This site poses a mixed chemical problem: a binder must cover the oily side chains of an N-terminal loop and neighbouring helices while accommodating the charged groups among them. The target is a bacterial addiction module antidote protein of the HigA family, and the binder is an antibody Fv.

Target sequence: MQMFDPPHPGEILKEMYLKPLNISVTAFAENIGVRRATVSSLINKKSSITPMMAVRLGKALKTTPDLWLGLQMEYDLWQIKQETRNNKAIENINTLIA

Starting design: VH: QVQLQESGPGLVKPSETLSLTCTVSGYSITDGYSWNWIRQPFGKGLEWMGYINYRGNTRFNPSLKNRVTISRDTSKNQFSLKLSSVTAADTAVYYCARSKSSGALGYWGQGTTVTVSS VL: DIQMTQSPSSLSASVGDRVTITCRASQDIMFFLNWYQQKPGKAPKLLIYYARVLESGVPSRFSGSGSGTDYTFTISSLQPEDIATYFCQQSYYHPPTFGGGTKLEIK

Structure prediction before any mutation:
């Protein structure tokens, strides 16, 4: 089963972790060793979670990196589904495996 | 302040189409979020029927067997529900609601009762 | 569809009591679990989303917890205005589905 209408992982970071911890973007970025702009871009849904970011988040928030990469994967696959009108290249691909 | 208001006939005959409209104020339905229809038969639980999102994409509950259509009129800031081939089982209170990206339904209309009866 | 089993179906408690309602999903829903309060004759009102995040304006006596398949909703000190039916809802799988509800009464 696939996730339905998944939020961007930055939404999860902001709402489930940063907000309850009452931590500023600046303080969080310092803790995980990245620029403030990197965290800001993520929570504003302008960038994707990379494997290295998933490791940093996992350490800081006591999650697995797999949590963050899985959220990103589900979000990305859903976005492709929403672009079906513009995905005629995908529709033209022939299935080669029986 | 965001407000949603359902409108439409309270009585529908069996086999006909139920048609409801949700009027939204305080937020443009094209600016974000998903715009949902939920129903609640008397004394029973809640059932999600479907949504139309801010981009105009729709999704429907498979249990309704393609009887559901959701559309919008962006010039009136409205979105609408049509449920075809109704039976007594479709008698319920119908709500429109706005969902946030968590899938949580943060704003609801007051609900409108629709009775299916001959 | 994901089955949401909510218990108990009804509950009676005194003002000031700690109240706990549980919700079990038939599959892992990874904290995509929302809680609603519905008073008689009114629309549901969102209290909690992402299993544990309080909606703005919701009193702090309400809380949520859990992960995977098992989720808990708690009122730390029951107030008279908390008479309502409470619903859980999963929003991880299509279609979103609701629990059967818990009717809460004050004794």

All structures and binding effects here are computed, not measured. Numbering runs sequentially along each chain. Binder residues are labelled heavy or light, and all others belong to the target. Each trial is compared with the parent sequence, the best design so far.

Q: What does heavy Arg59Pro + light Phe32Gly do? The arginine touches Phe4 and hydrogen-bonds to Gln82, while the phenylalanine lies against Met3, Pro7, Ile12 and Leu71.

A: The pair comes out far behind in the prediction. The complex cannot be modelled reliably. Losing the ring or constraining the backbone with proline could be responsible, but the trial cannot separate them.

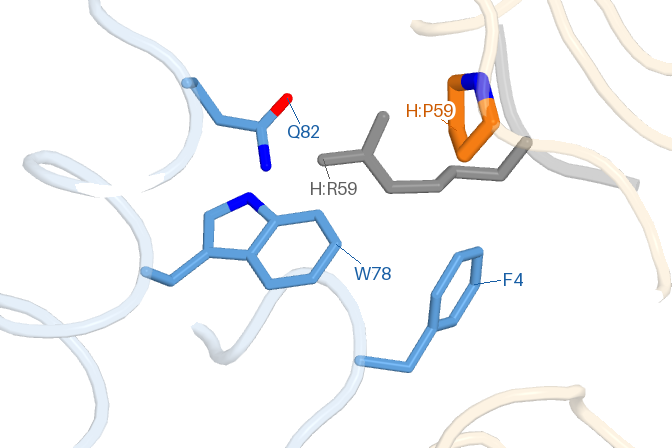
Heavy Arg59Pro near Phe4, Trp78 and Gln82, with the old side chain gray, the new one orange and target residues blue. In every panel, a dashed line is a polar contact in that particular model; a bond that most other predictions lack is treated as absent in the text.

Q: How does heavy Tyr51Trp fare? The tyrosine contacts Phe4 and Asp5, hydrogen-bonding to the latter.

A: It is predicted to bind more weakly. Tryptophan keeps only Phe4, while heavy Arg59 loses Gln82 and light Ile2 loses Met1. Leaving Asp5 without its polar partner may contribute.

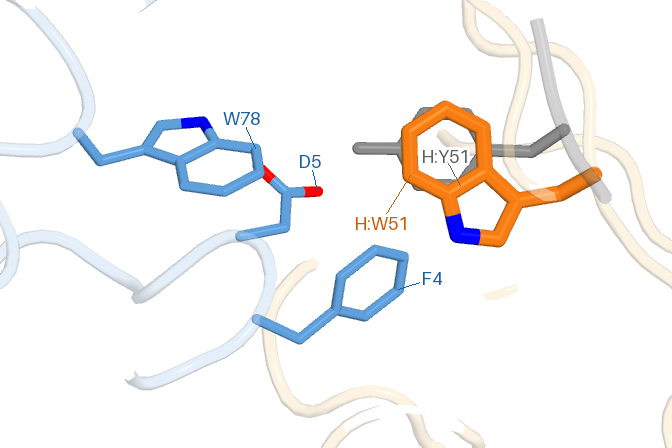
Heavy Tyr51Trp beside Phe4, Asp5 and Trp78.

Q: What about light His94Asn, where the histidine rests on Phe4?

A: This comes out ahead in the prediction and becomes the parent sequence. Asparagine retains Phe4 and adds a backbone-to-backbone hydrogen bond with Gln2. Since that bond uses no side-chain atoms, the advantage may lie in how a compact polar residue fits.

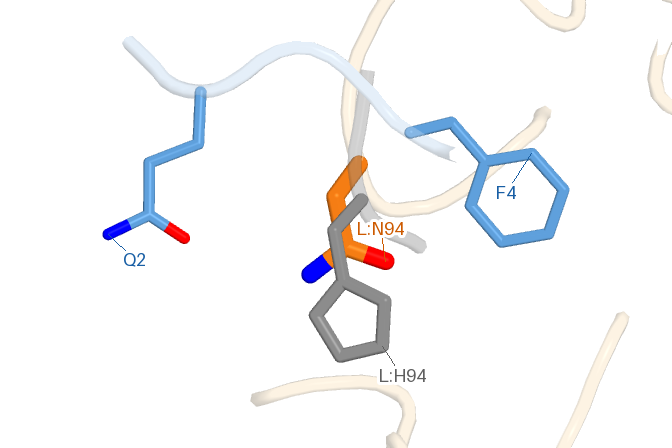
Light His94Asn with Gln2 and Phe4.

Q: Heavy Tyr51 now touches only Phe4. What follows from heavy Tyr51Val?

A: Predicted binding is about the same, so tyrosine stays. Valine still meets Phe4, but the pose shifts. Heavy Trp48 and light Tyr92 lose their links to Phe4, while heavy Asn53 and Asn57 reach it. Heavy Asn53 also hydrogen-bonds to Asp5, so gains may offset losses.

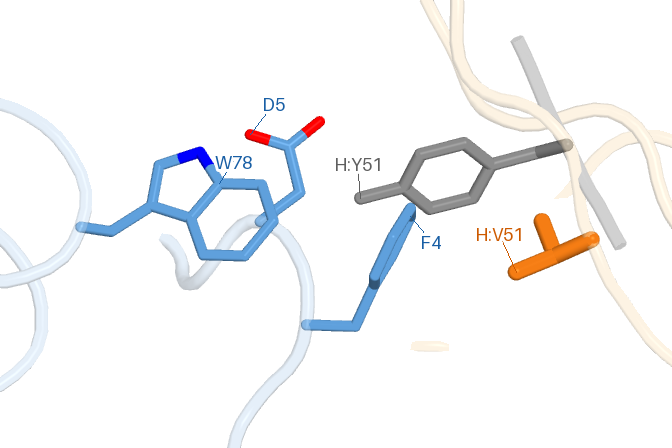
Heavy Tyr51Val near Phe4, Asp5 and Trp78.

Q: How does heavy Arg59Ser compare? The arginine now touches Phe4 and Trp78 and hydrogen-bonds to Gln2 and the backbone of Met3 and Phe4.

A: The variant is predicted to bind more tightly and is carried forward. Serine keeps only the Phe4 contact, so the contacts do not explain the gain. Perhaps immobilizing and desolvating arginine costs more than its bonds repay.

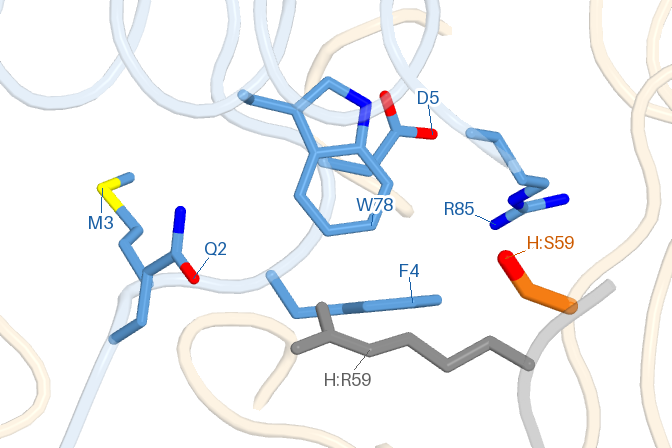
Heavy Arg59Ser with Gln2, Met3, Phe4 and Trp78.

Q: What happens with heavy Ser101Ala, which removes a hydroxyl from a residue hydrogen-bonded to Glu11?

A: The prediction hardly moves, and serine stays. Alanine rests against Glu11 without the bond, suggesting that the bond is worth little.

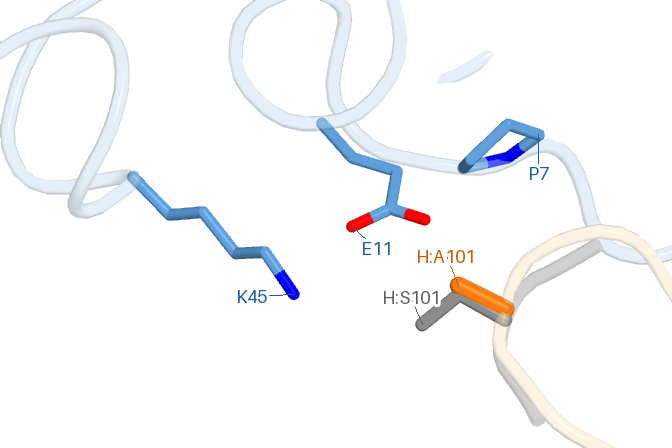
Heavy Ser101Ala near Pro7, Glu11 and Lys45.

Q: And heavy Ser101Glu, replacing the same partner of Glu11?

A: It draws level in the prediction and is not kept. The glutamate forms a salt bridge with Lys45 but lies against the negative Glu11, so attraction and repulsion may cancel.

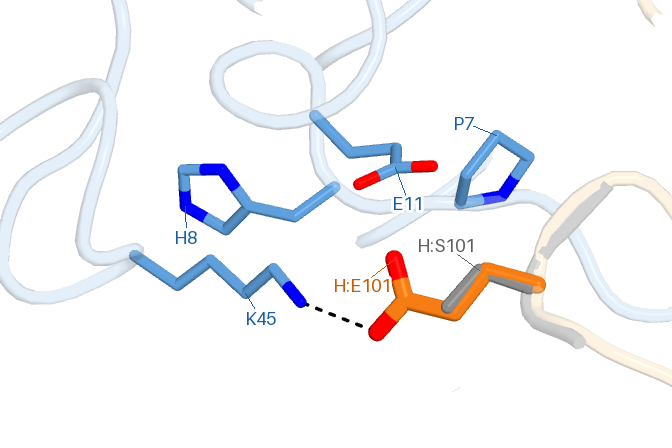
Heavy Ser101Glu among Pro7, His8, Glu11 and Lys45.

Q: Light Arg52 hydrogen-bonds to the backbone of Met16. What does light Arg52Tyr do?

A: Modelled binding is similar, and arginine remains. Tyrosine preserves the bond and leans on Met16, while light Met30 reaches Leu71. These extra contacts apparently add little.

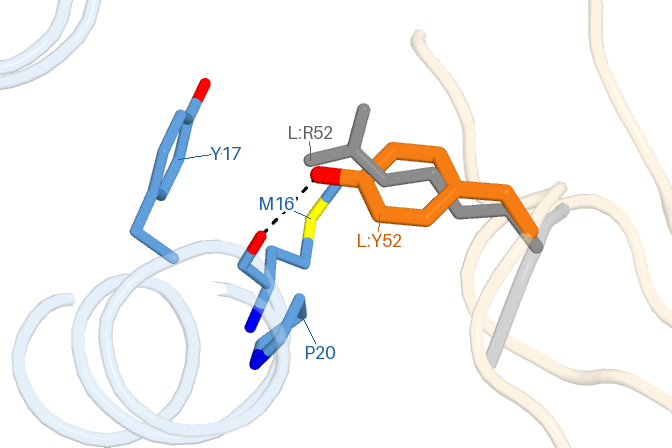
Light Arg52Tyr beside Met16, Tyr17 and Pro20.

Q: What comes of heavy Asn57His, where the asparagine only grazes Gln82?

A: The prediction is essentially unchanged, as is the parent sequence. Histidine also just brushes Gln82, probably too lightly to matter.

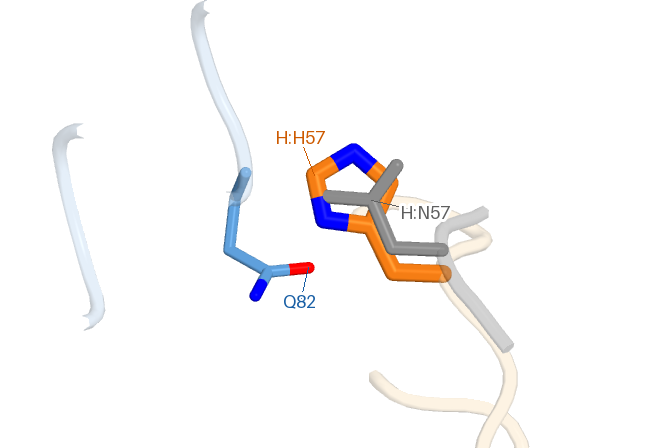
Heavy Asn57His with Gln82.

Q: How does heavy Ser59Val + light Tyr92Phe fare? The serine touches Phe4, and the tyrosine contacts Met3 while its backbone bonds to that of Phe4.

A: Weaker binding is predicted, and both mutations are dropped. The same contacts persist, leaving the loss unexplained. Each mutation removes a hydroxyl, but neither can be blamed alone.

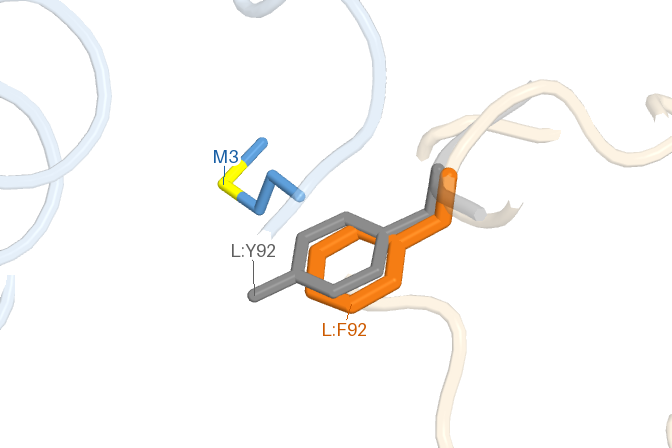
Light Tyr92Phe beside Met3.

Q: What about light Asn94Ile? In the current parent sequence, the asparagine touches only Phe4.

A: It falls far behind in the prediction. Isoleucine contacts Gln2 and Phe4 and restores the backbone bond to Gln2, so that bond alone is no guarantee. Heavy Arg55 and Asn57 gain contacts around Gln82, but heavy Tyr51 loses Asp5 and heavy Ser59 loses Phe4. The branched side chain may disturb how the target's loop sits.

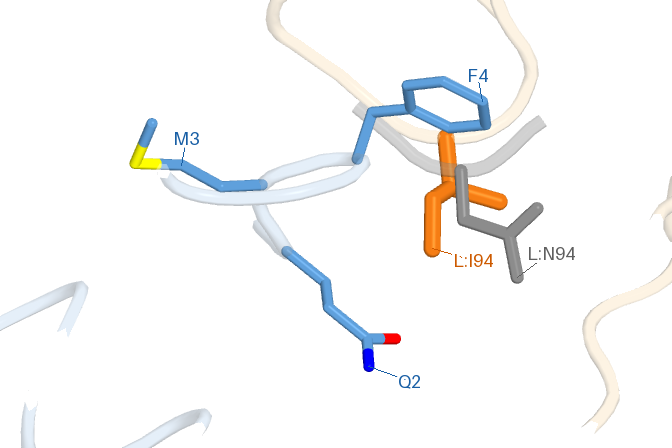
Light Asn94Ile with Gln2, Met3 and Phe4.

Q: Light Phe32 now lies on Met3 and Pro7. What does light Phe32Val do?

A: This design is predicted to bind much more weakly. Valine scarcely reaches Met3 and loses Pro7, although light Tyr49 gains packing against Glu15. It is probably too short to fill the ring's space.

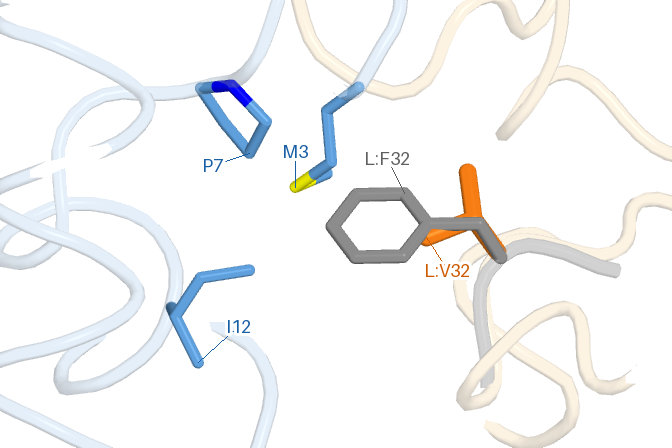
Light Phe32Val near Met3, Pro7 and Ile12.

Q: What follows from light Tyr92Ala + light Pro96Trp? The tyrosine touches Met3 and shares a backbone bond with Phe4, which the proline also contacts.

A: The pair comes out ahead in the prediction and joins the parent sequence. Alanine gives up Met3 but keeps the backbone bond, and tryptophan lies against Phe4. Light Met30 gains Met3 and Leu71, light Phe31 gains Leu71, and heavy Tyr51 loses its packing on Asp5. Redistributing bulk may seat the light chain better, though neither mutation is tested alone.

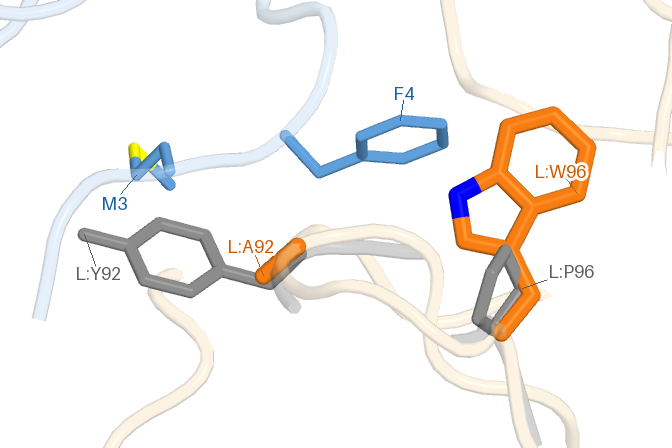
Light Tyr92Ala + light Pro96Trp with Met3 and Phe4.

Q: How does heavy Thr58Ile + light Phe31Ile compare? The threonine skims Arg85, while the phenylalanine spans Ile12, Met16, Leu67 and Leu71.

A: The prediction puts it behind the parent sequence. Heavy Ile58 still skims Arg85, but light Ile31 retains only Met16. Light Met30 and Arg52 also lose packing. Reduced hydrophobic coverage seems the likelier cause, but the trial does not isolate it.

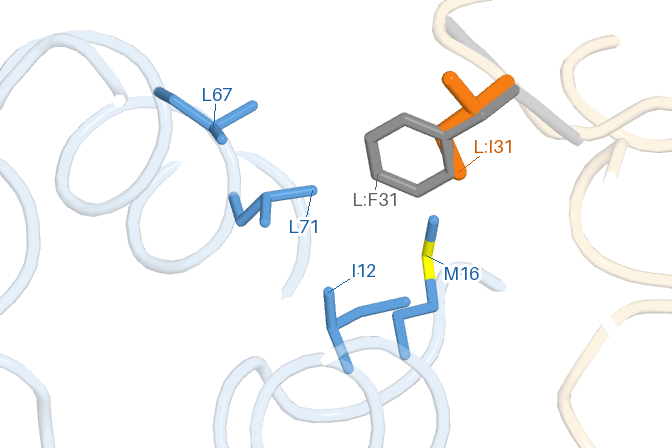
Light Phe31Ile among Ile12, Met16, Leu67 and Leu71.

Q: What happens with heavy Tyr51Lys? The tyrosine currently touches Phe4 and hydrogen-bonds to Asp5.

A: The two are about even in the prediction, so tyrosine stays. Lysine contacts Phe4 and forms a salt bridge with Asp5, plausibly filling both of the tyrosine's roles.

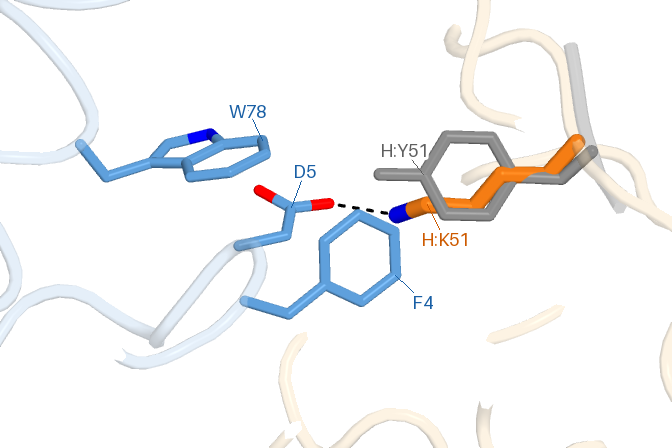
Heavy Tyr51Lys beside Phe4, Asp5 and Trp78.

Q: Heavy Ser101 now simply rests against Glu11. What does heavy Ser101Gln do?

A: Predicted binding holds steady, and serine is retained. Glutamine keeps Glu11 and hydrogen-bonds to Lys45, a bond that may merely replace one to water.

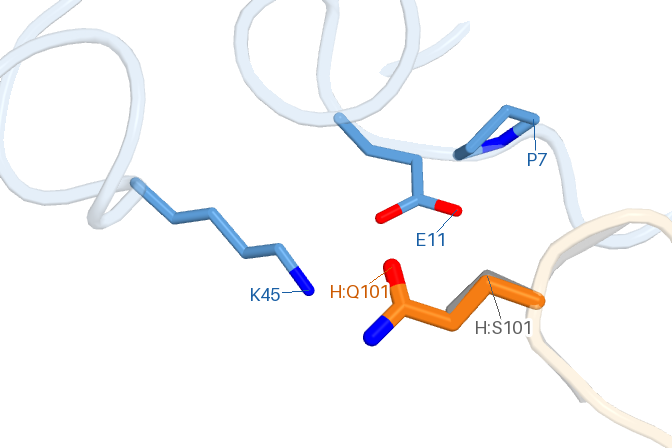
Heavy Ser101Gln near Pro7, Glu11 and Lys45.

Q: What about light Arg52Phe, where the arginine touches Met16 and bonds to its backbone?

A: No clear difference is predicted, so arginine stays. Phenylalanine contacts Met16 without the bond, and light Phe32 loses Leu71. Neither the charge nor the bond appears essential.

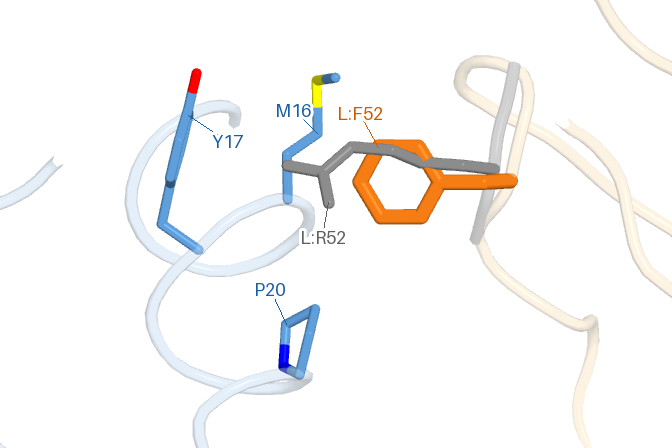
Light Arg52Phe with Met16, Tyr17 and Pro20.

Q: How does light Phe32Glu + light Asn94Arg fare? The phenylalanine covers Met3, Pro7 and Leu71, and the asparagine touches Phe4.

A: Far weaker binding is predicted, and no dependable placement emerges. Both mutations put charges beside hydrophobic groups, where shedding water is probably costly, but their shares are unknown.

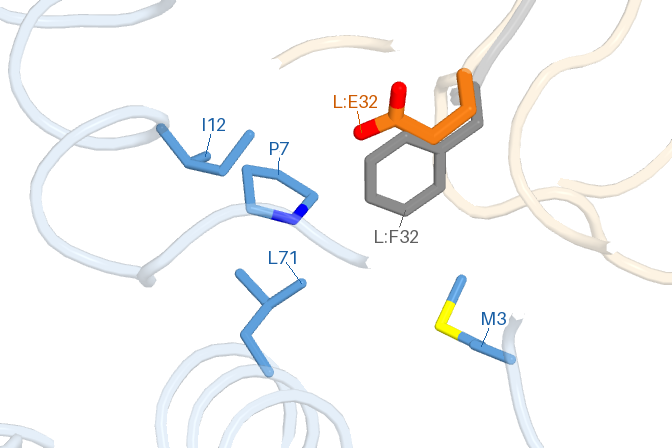
Light Phe32Glu laid onto the parent sequence's pose, with Met3, Pro7, Ile12 and Leu71.

The best design overall carries heavy Arg59Ser + light Tyr92Ala + light His94Asn + light Pro96Trp. It comes out far ahead of the start in the prediction, with a confidently modelled interface.

Final design: VH: QVQLQESGPGLVKPSETLSLTCTVSGYSITDGYSWNWIRQPFGKGLEWMGYINYRGNTSFNPSLKNRVTISRDTSKNQFSLKLSSVTAADTAVYYCARSKSSGALGYWGQGTTVTVSS VL: DIQMTQSPSSLSASVGDRVTITCRASQDIMFFLNWYQQKPGKAPKLLIYYARVLESGVPSRFSGSGSGTDYTFTISSLQPEDIATYFCQQSAYNPWTFGGGTKLEIK

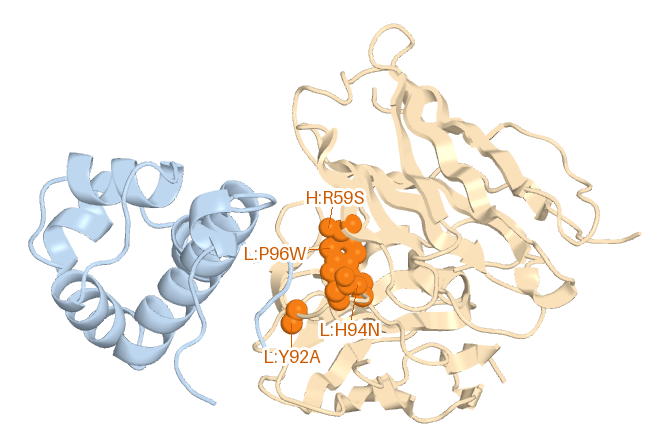
The whole final complex, with the target pale blue, the binder pale orange and side chains that differ from the start as orange spheres.

The predictions favor a binder that surrounds the target's Phe4 with a mix of large and small side chains: aromatics at heavy Trp48, heavy Tyr51 and light Trp96, and compact polar residues at heavy Ser59 and light Asn94. Light Ala92, favored together with light Trp96, holds Phe4 through the backbone. Asp5 seems to benefit from a polar partner, which tyrosine or lysine at heavy 51 can supply.

They also favor rings at light 32 and probably light 31, covering the hydrophobic surface of Met3, Pro7, Ile12, Met16, Leu67 and Leu71. Light Met30, Tyr50 and Tyr93 extend this coverage, although no trial tests them. Heavy 57, heavy 101 and light 52 tolerate the mutations tried without any predicted gain. The changes to avoid are a small side chain at light 32, isoleucine at light 94, tryptophan at heavy 51, and charges placed together at light 32 and light 94.